# Side-chain substitutions in a nanobody designed against peptidyl-prolyl cis-trans isomerase C

Peptidyl-prolyl cis-trans isomerase C belongs to a class of enzymes that interconvert the cis and trans forms of peptide bonds preceding proline. The site studied here comprised helices, strands and loops, and presented both nonpolar and charged side chains. The binder was a 125-residue nanobody, numbered sequentially along its chain. All structures and outcomes below came from computational prediction and assessment of the modelled interface, not from measurement.

Target sequence: MARASARHILVKTREEAEKLKQRLEKGEDFAVLAKKYSLCPSKKQGGDLGEFGPGQMVKAFDDVVFKKALLTIHGPVKTRFGFHLIQTLYRS

Starting nanobody: QVQLVESGGGLVQAGGSLRLSCAASGRTSRIIAVGWFRQAPGKEREFVAAITMGLGNTYYADSVKGRFTISRDNAKNTVYLQMNSLKPEDTAVYYCAAAIYFAEYLDRPSDYQYWGQGTQVTVSS

The two are predicted to dock like this:
Amino acid sequence: MARASARHILVKTREEAEKLKQRLEKGEDFAVLAKKYSLCPSKKQGGDLGEFGPGQMVKAFDDVVFKKALLTIHGPVKTRFGFHLIQTLYRS
Amino acid sequence: QVQLVESGGGLVQAGGSLRLSCAASGRTSRIIAVGWFRQAPGKEREFVAAITMGLGNTYYADSVKGRFTISRDNAKNTVYLQMNSLKPEDTAVYYCAAAIYFAEYLDRPSDYQYWGQGTQVTVSS
């Protein structure tokens, strides 16, 4: 059964997400930015979401994690929780 | 693992109020939403209310809108359900539940991965 591990940064607006994405692409540390800016409690763990399987997240999130390049910063992805920047760390 | 403990249930007369608490412990950084469900004898668990941990968005079943309020205290890892204008129909075991996945919905029991053991609320007429 497929599994993936990912981390994310959750913010309120698309504009905030785009600014953070540019900083990540310039080499700022993902965990540091997550701890500083993320609205999700996972910020305390650098945005780590642990491991999960296909279909457990909403489709837009799931497609990033299971279909797009590992280690690249993807997003912003809109969900009912806000805007996500997602990095898939490992996929089996 | 996440553990959830409900408290604040009891016996109250119709028109009265109760405040339920849901205290979370363990890997609480995984929690992205907390929901309240209730189960009356002979019925399936039904959705009552939910709150997201990030933005704090709240959701309510139609039967409780205007009477119940869900809120959170992030410092204490605790979610509250303030229940006002209680009716005998509100009598049930109330469960809190925690979601760890960003799913499309928050109003189904299957959206939640961790559950408390429940607290009884009895509303007498």
């Amino acid at each position: 059964m497929a599994r993936a591990s990912a981390r994310h940064i959750l913010v309120k607006t698309r504009e905030e997400a785009e600014k953070l994405k540019q900083r990540l692409e310039k080499g700022e540390d993902f965990a540091v930015l997550a701890k500083k800016y993320s609205l999700c409690p996972s910020k305390k763990q650098g945005g780590d979401l642990g491991e999960f399987g296909p279909g457990q997240m909403v489709k837009a999130f799931d497609d990033v994690v299971f279909k797009k390049a590992l280690l690249t910063i993807h997003g912003p992805v809109k969900t009912r929780f806000g805007f996500h920047l997602i990095q898939t760390l490992y996929r089996s | 693992q996440v553990q959830l403990v409900e408290s604040g249930g009891g016996l109250v007369q119709a028109g009265g109020s109760l405040r339920l608490s849901c205290a979370a412990s363990g890997r609480t950084s995984r929690i992205i939403a907390v929901g309240w469900f209730r189960q009356a004898p002979g019925k399936e668990r039904e959705f009552v209310a939910a709150i997201t941990m990030g933005l704090g968005n709240t959701y309510y079943a139609d039967s409780v809108k205007g009477r119940f309020t869900i809120s959170r205290d992030n410092a204490k890892n605790t979610v509250y359900l303030q229940m006002n204008s209680l009716k005998p129909e509100d009598t049930a075991v109330y469960y809190c539940a925690a979601a760890i996945y960003f799913a499309e919905y928050l109003d189904r029991p299957s959206d939640y991965q961790y559950w408390g053991q429940g607290t009884q609320v009895t509303v007498s007429s």

Initially, the nanobody's CDR1 lay against target S42 and F81, CDR2 against target K12, L39, P41, R80 and F81, and CDR3 against a surface including target H8, Q56, M57, V58 and F81. Each candidate introduced substitutions into the best nanobody so far, termed the incumbent.

## 1. F102->Y/L106->F

The first candidate, F102->Y/L106->F, greatly underperformed the starting design in silico. In CDR3, F102 had occupied a largely hydrophobic pocket formed by target H8, L49, M57, F61, F81 and H84, while L106 had rested on target F81. Both replacements added bulk, but no reliable pose emerged to show which was responsible.

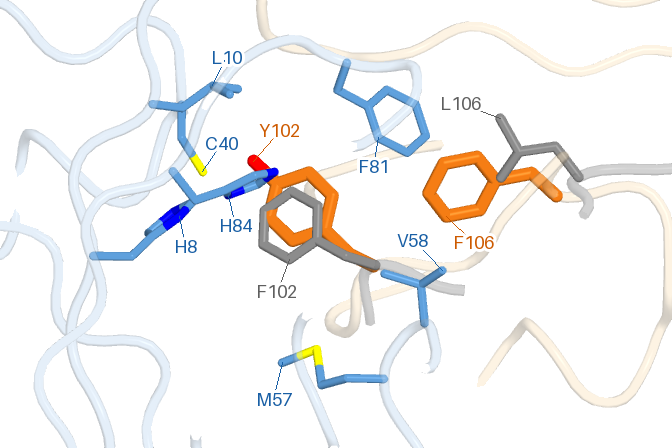
F102->Y/L106->F with target H8, M57, F81 and H84, showing old side chains in gray, new ones in orange and target residues in blue. Each close-up shows one of several predicted models, with close polar atoms joined by dashes; the text follows the consensus of the predictions, so the two can differ.

## 2. R30->I/A99->E

R30->I/A99->E outperformed the starting design and became the incumbent. In CDR1, R30 had grazed target L49 and E51, whereas isoleucine made no persistent contact; in CDR3, the new glutamate brushed target F81. Elsewhere, binder Y59 gained a hydrogen bond to target R80, and the backbone hydrogen bond with target V58 passed from binder F102 to Y101. The benefit may have been indirect, and neither substitution could be credited alone.

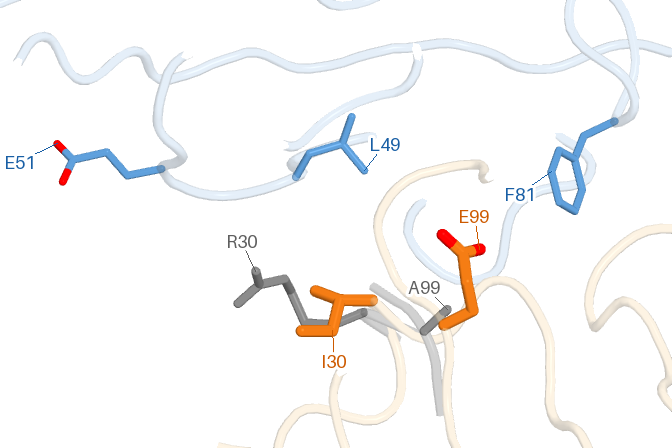
R30->I/A99->E with target L49, E51 and F81.

## 3. I31->L/F102->W/Y105->W

With I31->L/F102->W/Y105->W, the nanobody underperformed severely and could not be placed with confidence. Binder I31 and Y105 had only skimmed target P41 and R80, respectively. An indole too large for the pocket around F102 was therefore a plausible, though unisolated, cause.

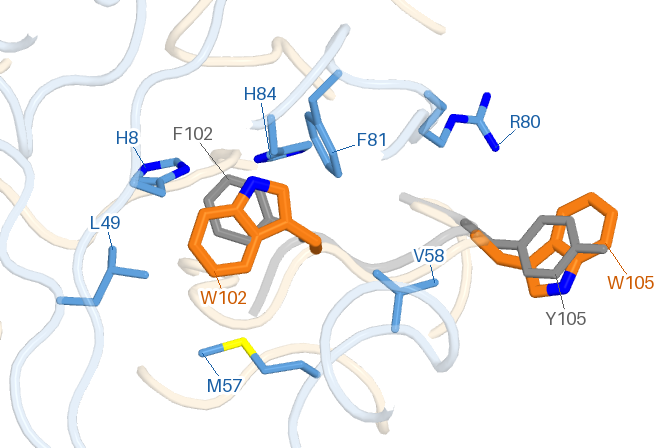
F102->W/Y105->W with target H8, M57, R80, F81 and H84.

## 4. R27->A/G54->A/F102->N

R27->A/G54->A/F102->N underperformed by a wide margin, without a dependable pose. Binder R27 had lightly touched target L49 and G50, and binder G54 target L39. The likelier difficulty was at position 102, where a small polar amide would poorly replace a ring among nonpolar neighbours.

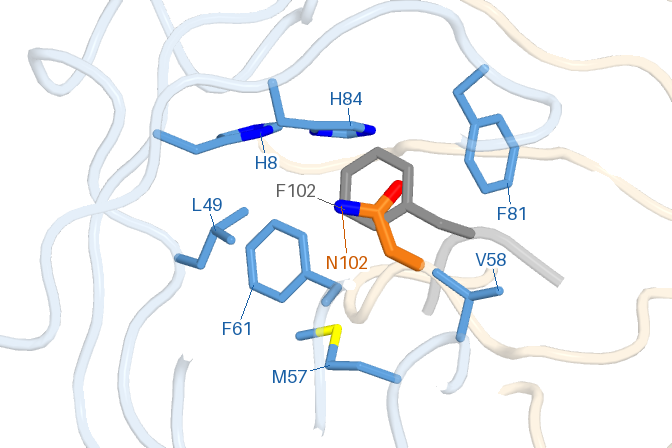
F102->N with target H8, L49, M57, F61 and F81.

## 5. I32->P

The single CDR1 substitution I32->P strongly outperformed the incumbent in silico and replaced it. Proline lay against target F81, as isoleucine had, but new packing appeared elsewhere: binder I30 on target L49, A33 on target F81, and F102 on target C40. Because proline restricts the backbone, it may have held CDR1 in a shape that fitted the site more closely.

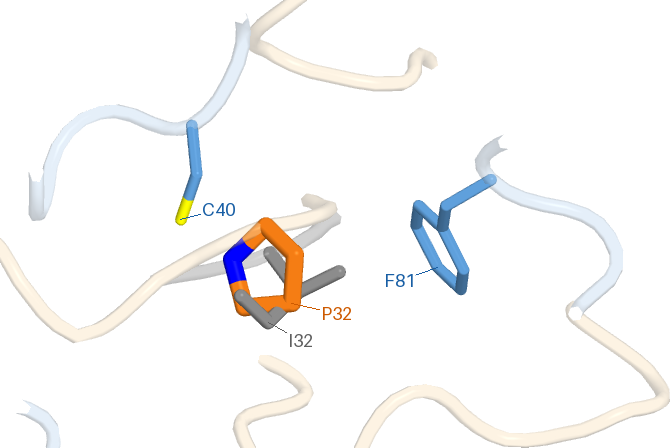
I32->P with target C40 and F81.

## 6. L55->I/F102->R/E104->R

L55->I/F102->R/E104->R markedly underperformed, and its binding mode was unresolved. In CDR2, L55 had packed against target L39, while in CDR3 E104 had formed a backbone hydrogen bond to target R80. The arginines would have brought positive charge into the hydrophobic pocket and near R80, either of which could be unfavorable.

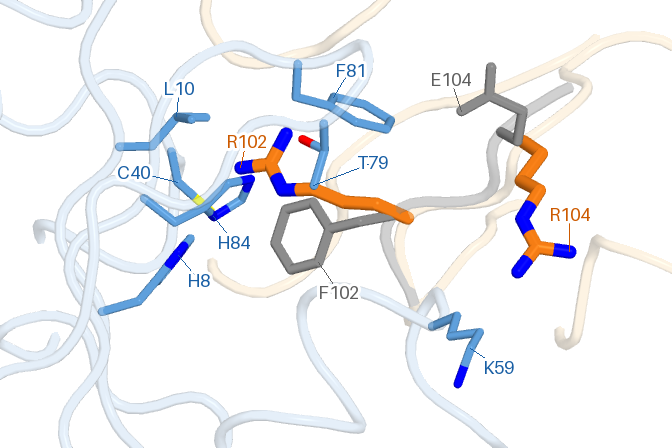
F102->R/E104->R laid onto the earlier design's pose, with target H8, C40, K59, F81 and H84.

## 7. A33->L/F102->Q/E104->W

The candidate A33->L/F102->Q/E104->W underperformed heavily. It enlarged the binder residues beside target F81 and R80 and exchanged the pocket's phenyl ring for a flexible amide. Crowding and lost nonpolar packing were both possible, but no credible pose was available to distinguish them.

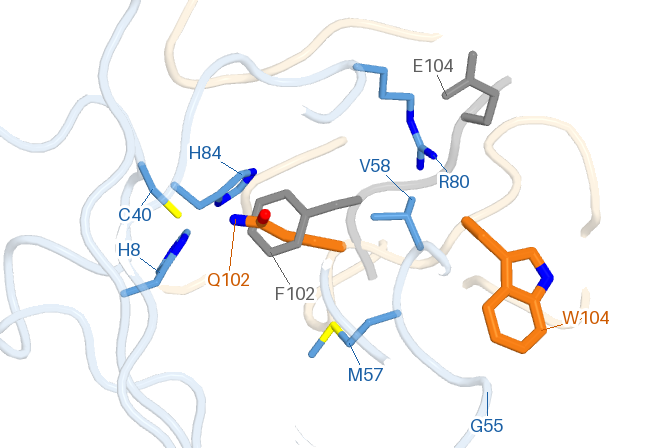
F102->Q/E104->W with target H8, C40, M57, R80 and H84.

## 8. Y101->T

Y101->T performed on a par with the incumbent and was not adopted. Threonine lost the tyrosine's hydrogen bond to target Q56, yet preserved the packing on target Q56 and M57 and the backbone hydrogen bond with target V58. The aromatic ring thus appeared dispensable at this CDR3 position.

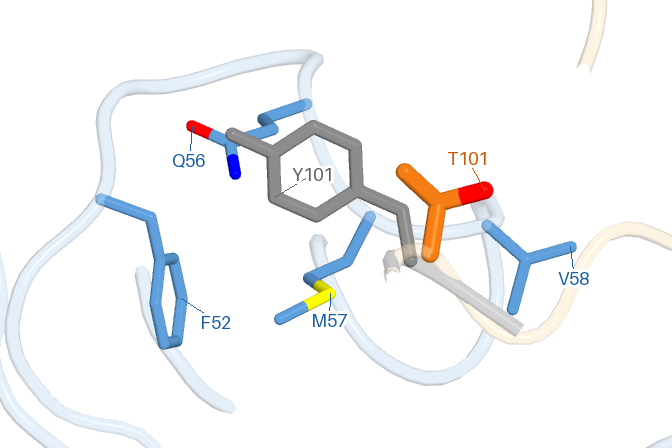
Y101->T with target F52, Q56, M57 and V58.

## 9. F102->Y

On its own, F102->Y underperformed substantially in silico. Tyrosine formed a hydrogen bond to target H8 and still packed on target H8, F81 and H84, but no longer on C40, L49, M57 or F61. Binder I30 also lost its packing on target L49. The hydroxyl seemed to displace the ring, at a cost that the new polar contact did not repay.

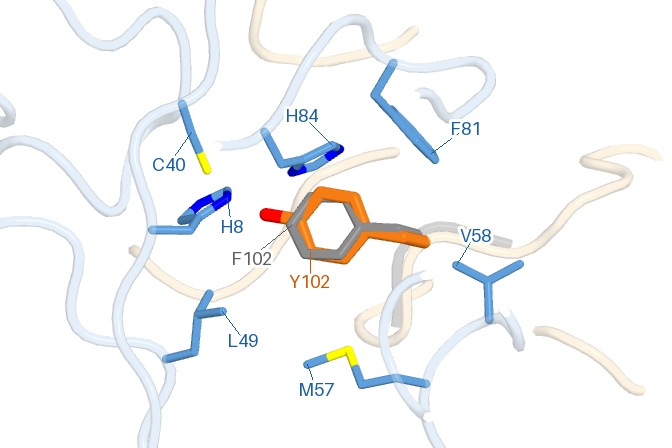
F102->Y with target H8, C40, L49, M57, F81 and H84.

## 10. I30->R/F102->L/A103->S

For I30->R/F102->L/A103->S, the result was severe underperformance with no trustworthy pose. The candidate removed the isoleucine resting on target L49, shrank the pocket residue, and added a hydroxyl near target R80 and F81. Reduced hydrophobic contact was a reasonable explanation, although the substitutions were confounded.

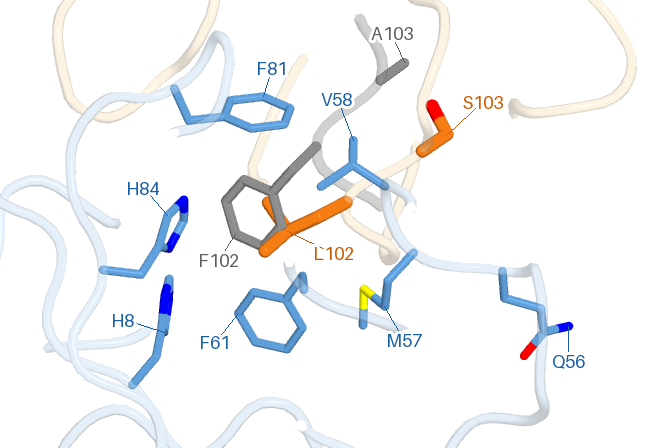
F102->L/A103->S with target H8, M57, F61, F81 and H84.

## 11. Y59->R/L106->Y/D111->N

Y59->R/L106->Y/D111->N outperformed the incumbent and was carried forward. In CDR2, position 59 gave up its hydrogen bond and packing with target R80. In CDR3, Y106 only grazed the R80 side chain on which leucine had packed, and position 111 remained without lasting contact. The backbone hydrogen bond to R80 moved from binder E104 to A103. These changes, mostly losses, did not explain the improvement.

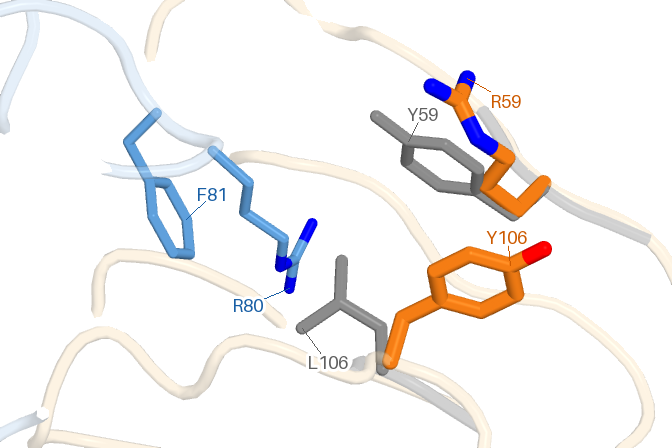
L106->Y/Y59->R with target R80 and F81.

## 12. A33->N/Y101->K

The pair A33->N/Y101->K underperformed by a large margin. Asparagine still touched target F81, and lysine retained target M57 and the V58 backbone bond but lost Q56. Although binder E99 gained a salt bridge with target R80, F102 lost its packing on target C40 and L49. Either substitution might have disturbed the seating of that ring.

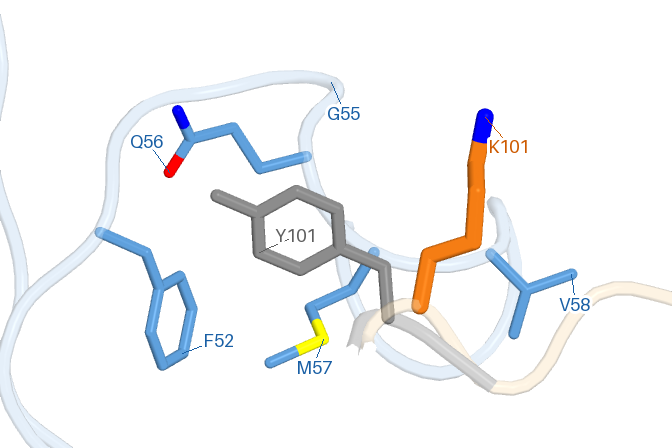
Y101->K with target F52, Q56, M57 and V58.

## 13. I31->R/Y101->H

I31->R/Y101->H greatly underperformed and yielded no convincing placement. It put a charge where binder I31 had brushed target P41, and an imidazole against target Q56 and M57. Since threonine had been tolerated at 101, loss of tyrosine alone was an unlikely cause, but either incoming residue could have been unsuitable.

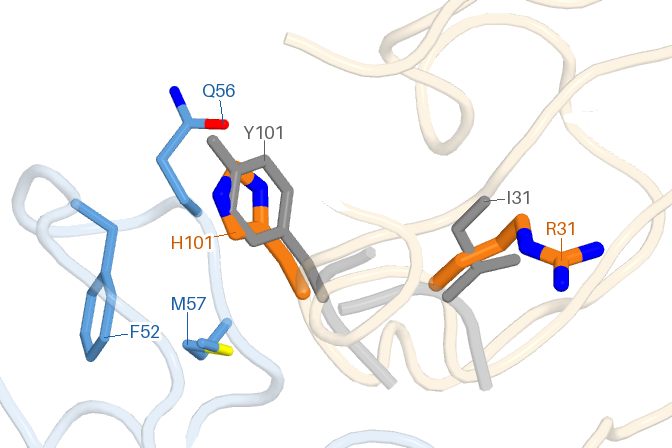
Y101->H/I31->R with target F52, Q56 and M57.

## 14. A33->L

Introduced alone, A33->L underperformed the incumbent. Leucine packed on target F81 as alanine had, but the contacts around target R80 shifted: its backbone hydrogen bond returned from binder A103 to E104, Y106 packed against it, and the like-charged binder R59 came close. The extra bulk may have nudged the interface into a less favorable arrangement.

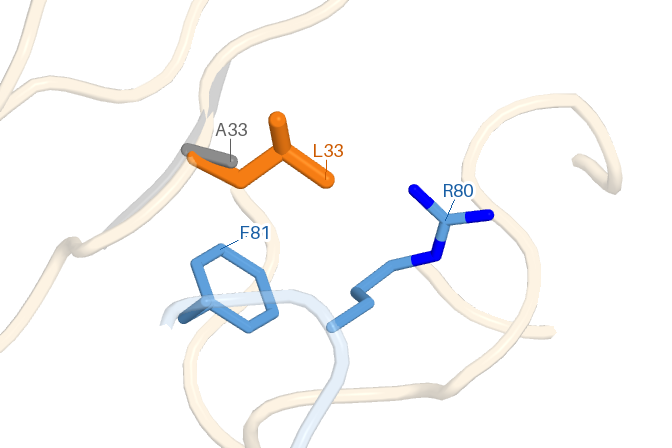
A33->L with target R80 and F81.

## 15. E99->A/F102->L/A103->R

Large underperformance in silico followed E99->A/F102->L/A103->R, whose pose was uncertain. The candidate removed the glutamate near target F81, reduced the pocket residue, and placed arginine at the position hydrogen-bonded to target R80. Poor filling and charge repulsion could both have contributed.

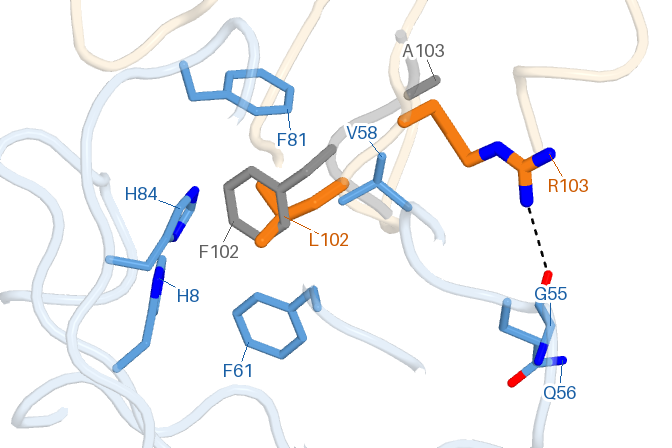
F102->L/A103->R with target H8, V58, F61, F81 and H84.

## 16. F102->L

In isolation, F102->L underperformed sharply. Leucine kept target M57, F61 and F81 and took over the V58 backbone bond from binder Y101, but did not pack on target H8, C40, L49 or H84. Binder I30 and A33 also lost their packing, and a new salt bridge between binder E99 and target R80 did not compensate. Hydrophobicity apparently was insufficient without the ring's size and flat shape.

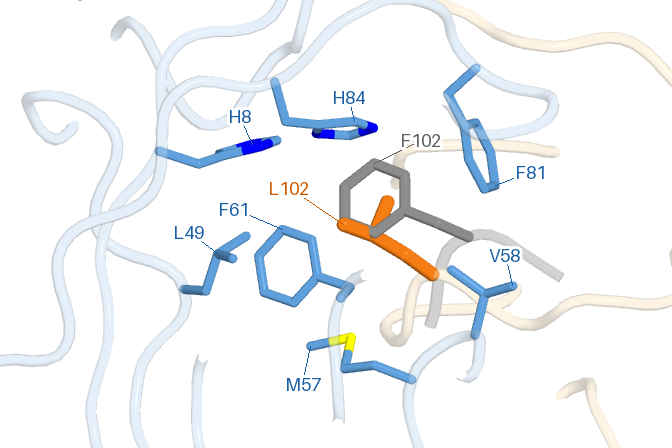
F102->L with target H8, L49, M57, F61, F81 and H84.

## 17. E99->K

The charge reversal E99->K underperformed drastically, leaving no reliable pose. The glutamate had only brushed target F81, so lost packing explained little. Its salt bridge with target R80 in other candidates suggested that lysine here would be repelled by that arginine.

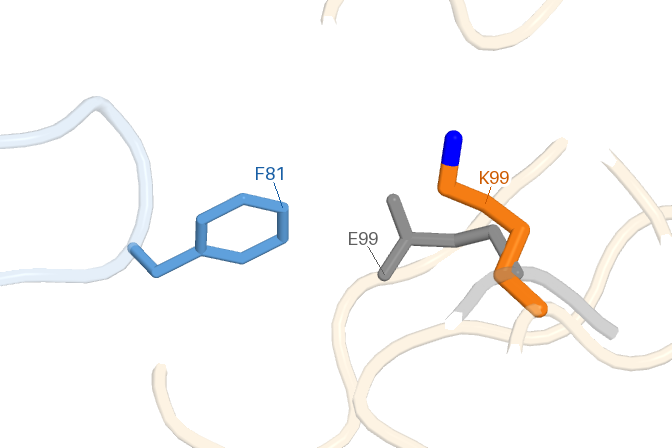
E99->K with target F81.

## The final design and the preferences of the site

The best design was candidate 11, carrying R30->I/I32->P/Y59->R/A99->E/L106->Y/D111->N. It greatly outperformed the starting nanobody in silico and had a confidently predicted interface, although actual binding remained untested.

Final nanobody: QVQLVESGGGLVQAGGSLRLSCAASGRTSIIPAVGWFRQAPGKEREFVAAITMGLGNTRYADSVKGRFTISRDNAKNTVYLQMNSLKPEDTAVYYCAAEIYFAEYYDRPSNYQYWGQGTQVTVSS

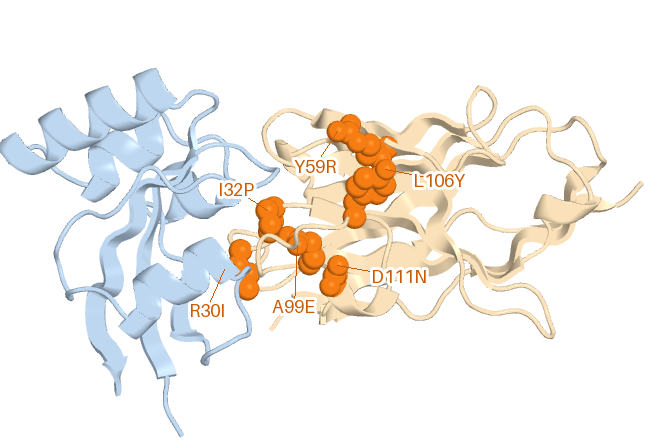
The final complex, with the target in pale blue, the nanobody in pale orange and side chains differing from the start as orange spheres.

Above all, the predictions favored phenylalanine at binder position 102, filling the pocket of target H8, C40, L49, M57, F61, F81 and H84. Every candidate that replaced it fared far worse, including those with tyrosine or leucine alone. In CDR1, they favored proline at 32 and a small alanine at 33 against target F81, with I30 resting on target L49. Position 101 accepted tyrosine or threonine, both of which packed on target Q56 and M57 and bonded to the V58 backbone.

The remaining interface came from backbone hydrogen bonds of binder S29 and A103 to target S42 and R80, and from packing of binder T52 on target F81, M53 on P41, and L55 on K12 and L39; none of these positions was tested singly. The predictions argued against lysine at 99, added bulk at 33, and trading the fit of the F102 ring for a new hydrogen bond or salt bridge.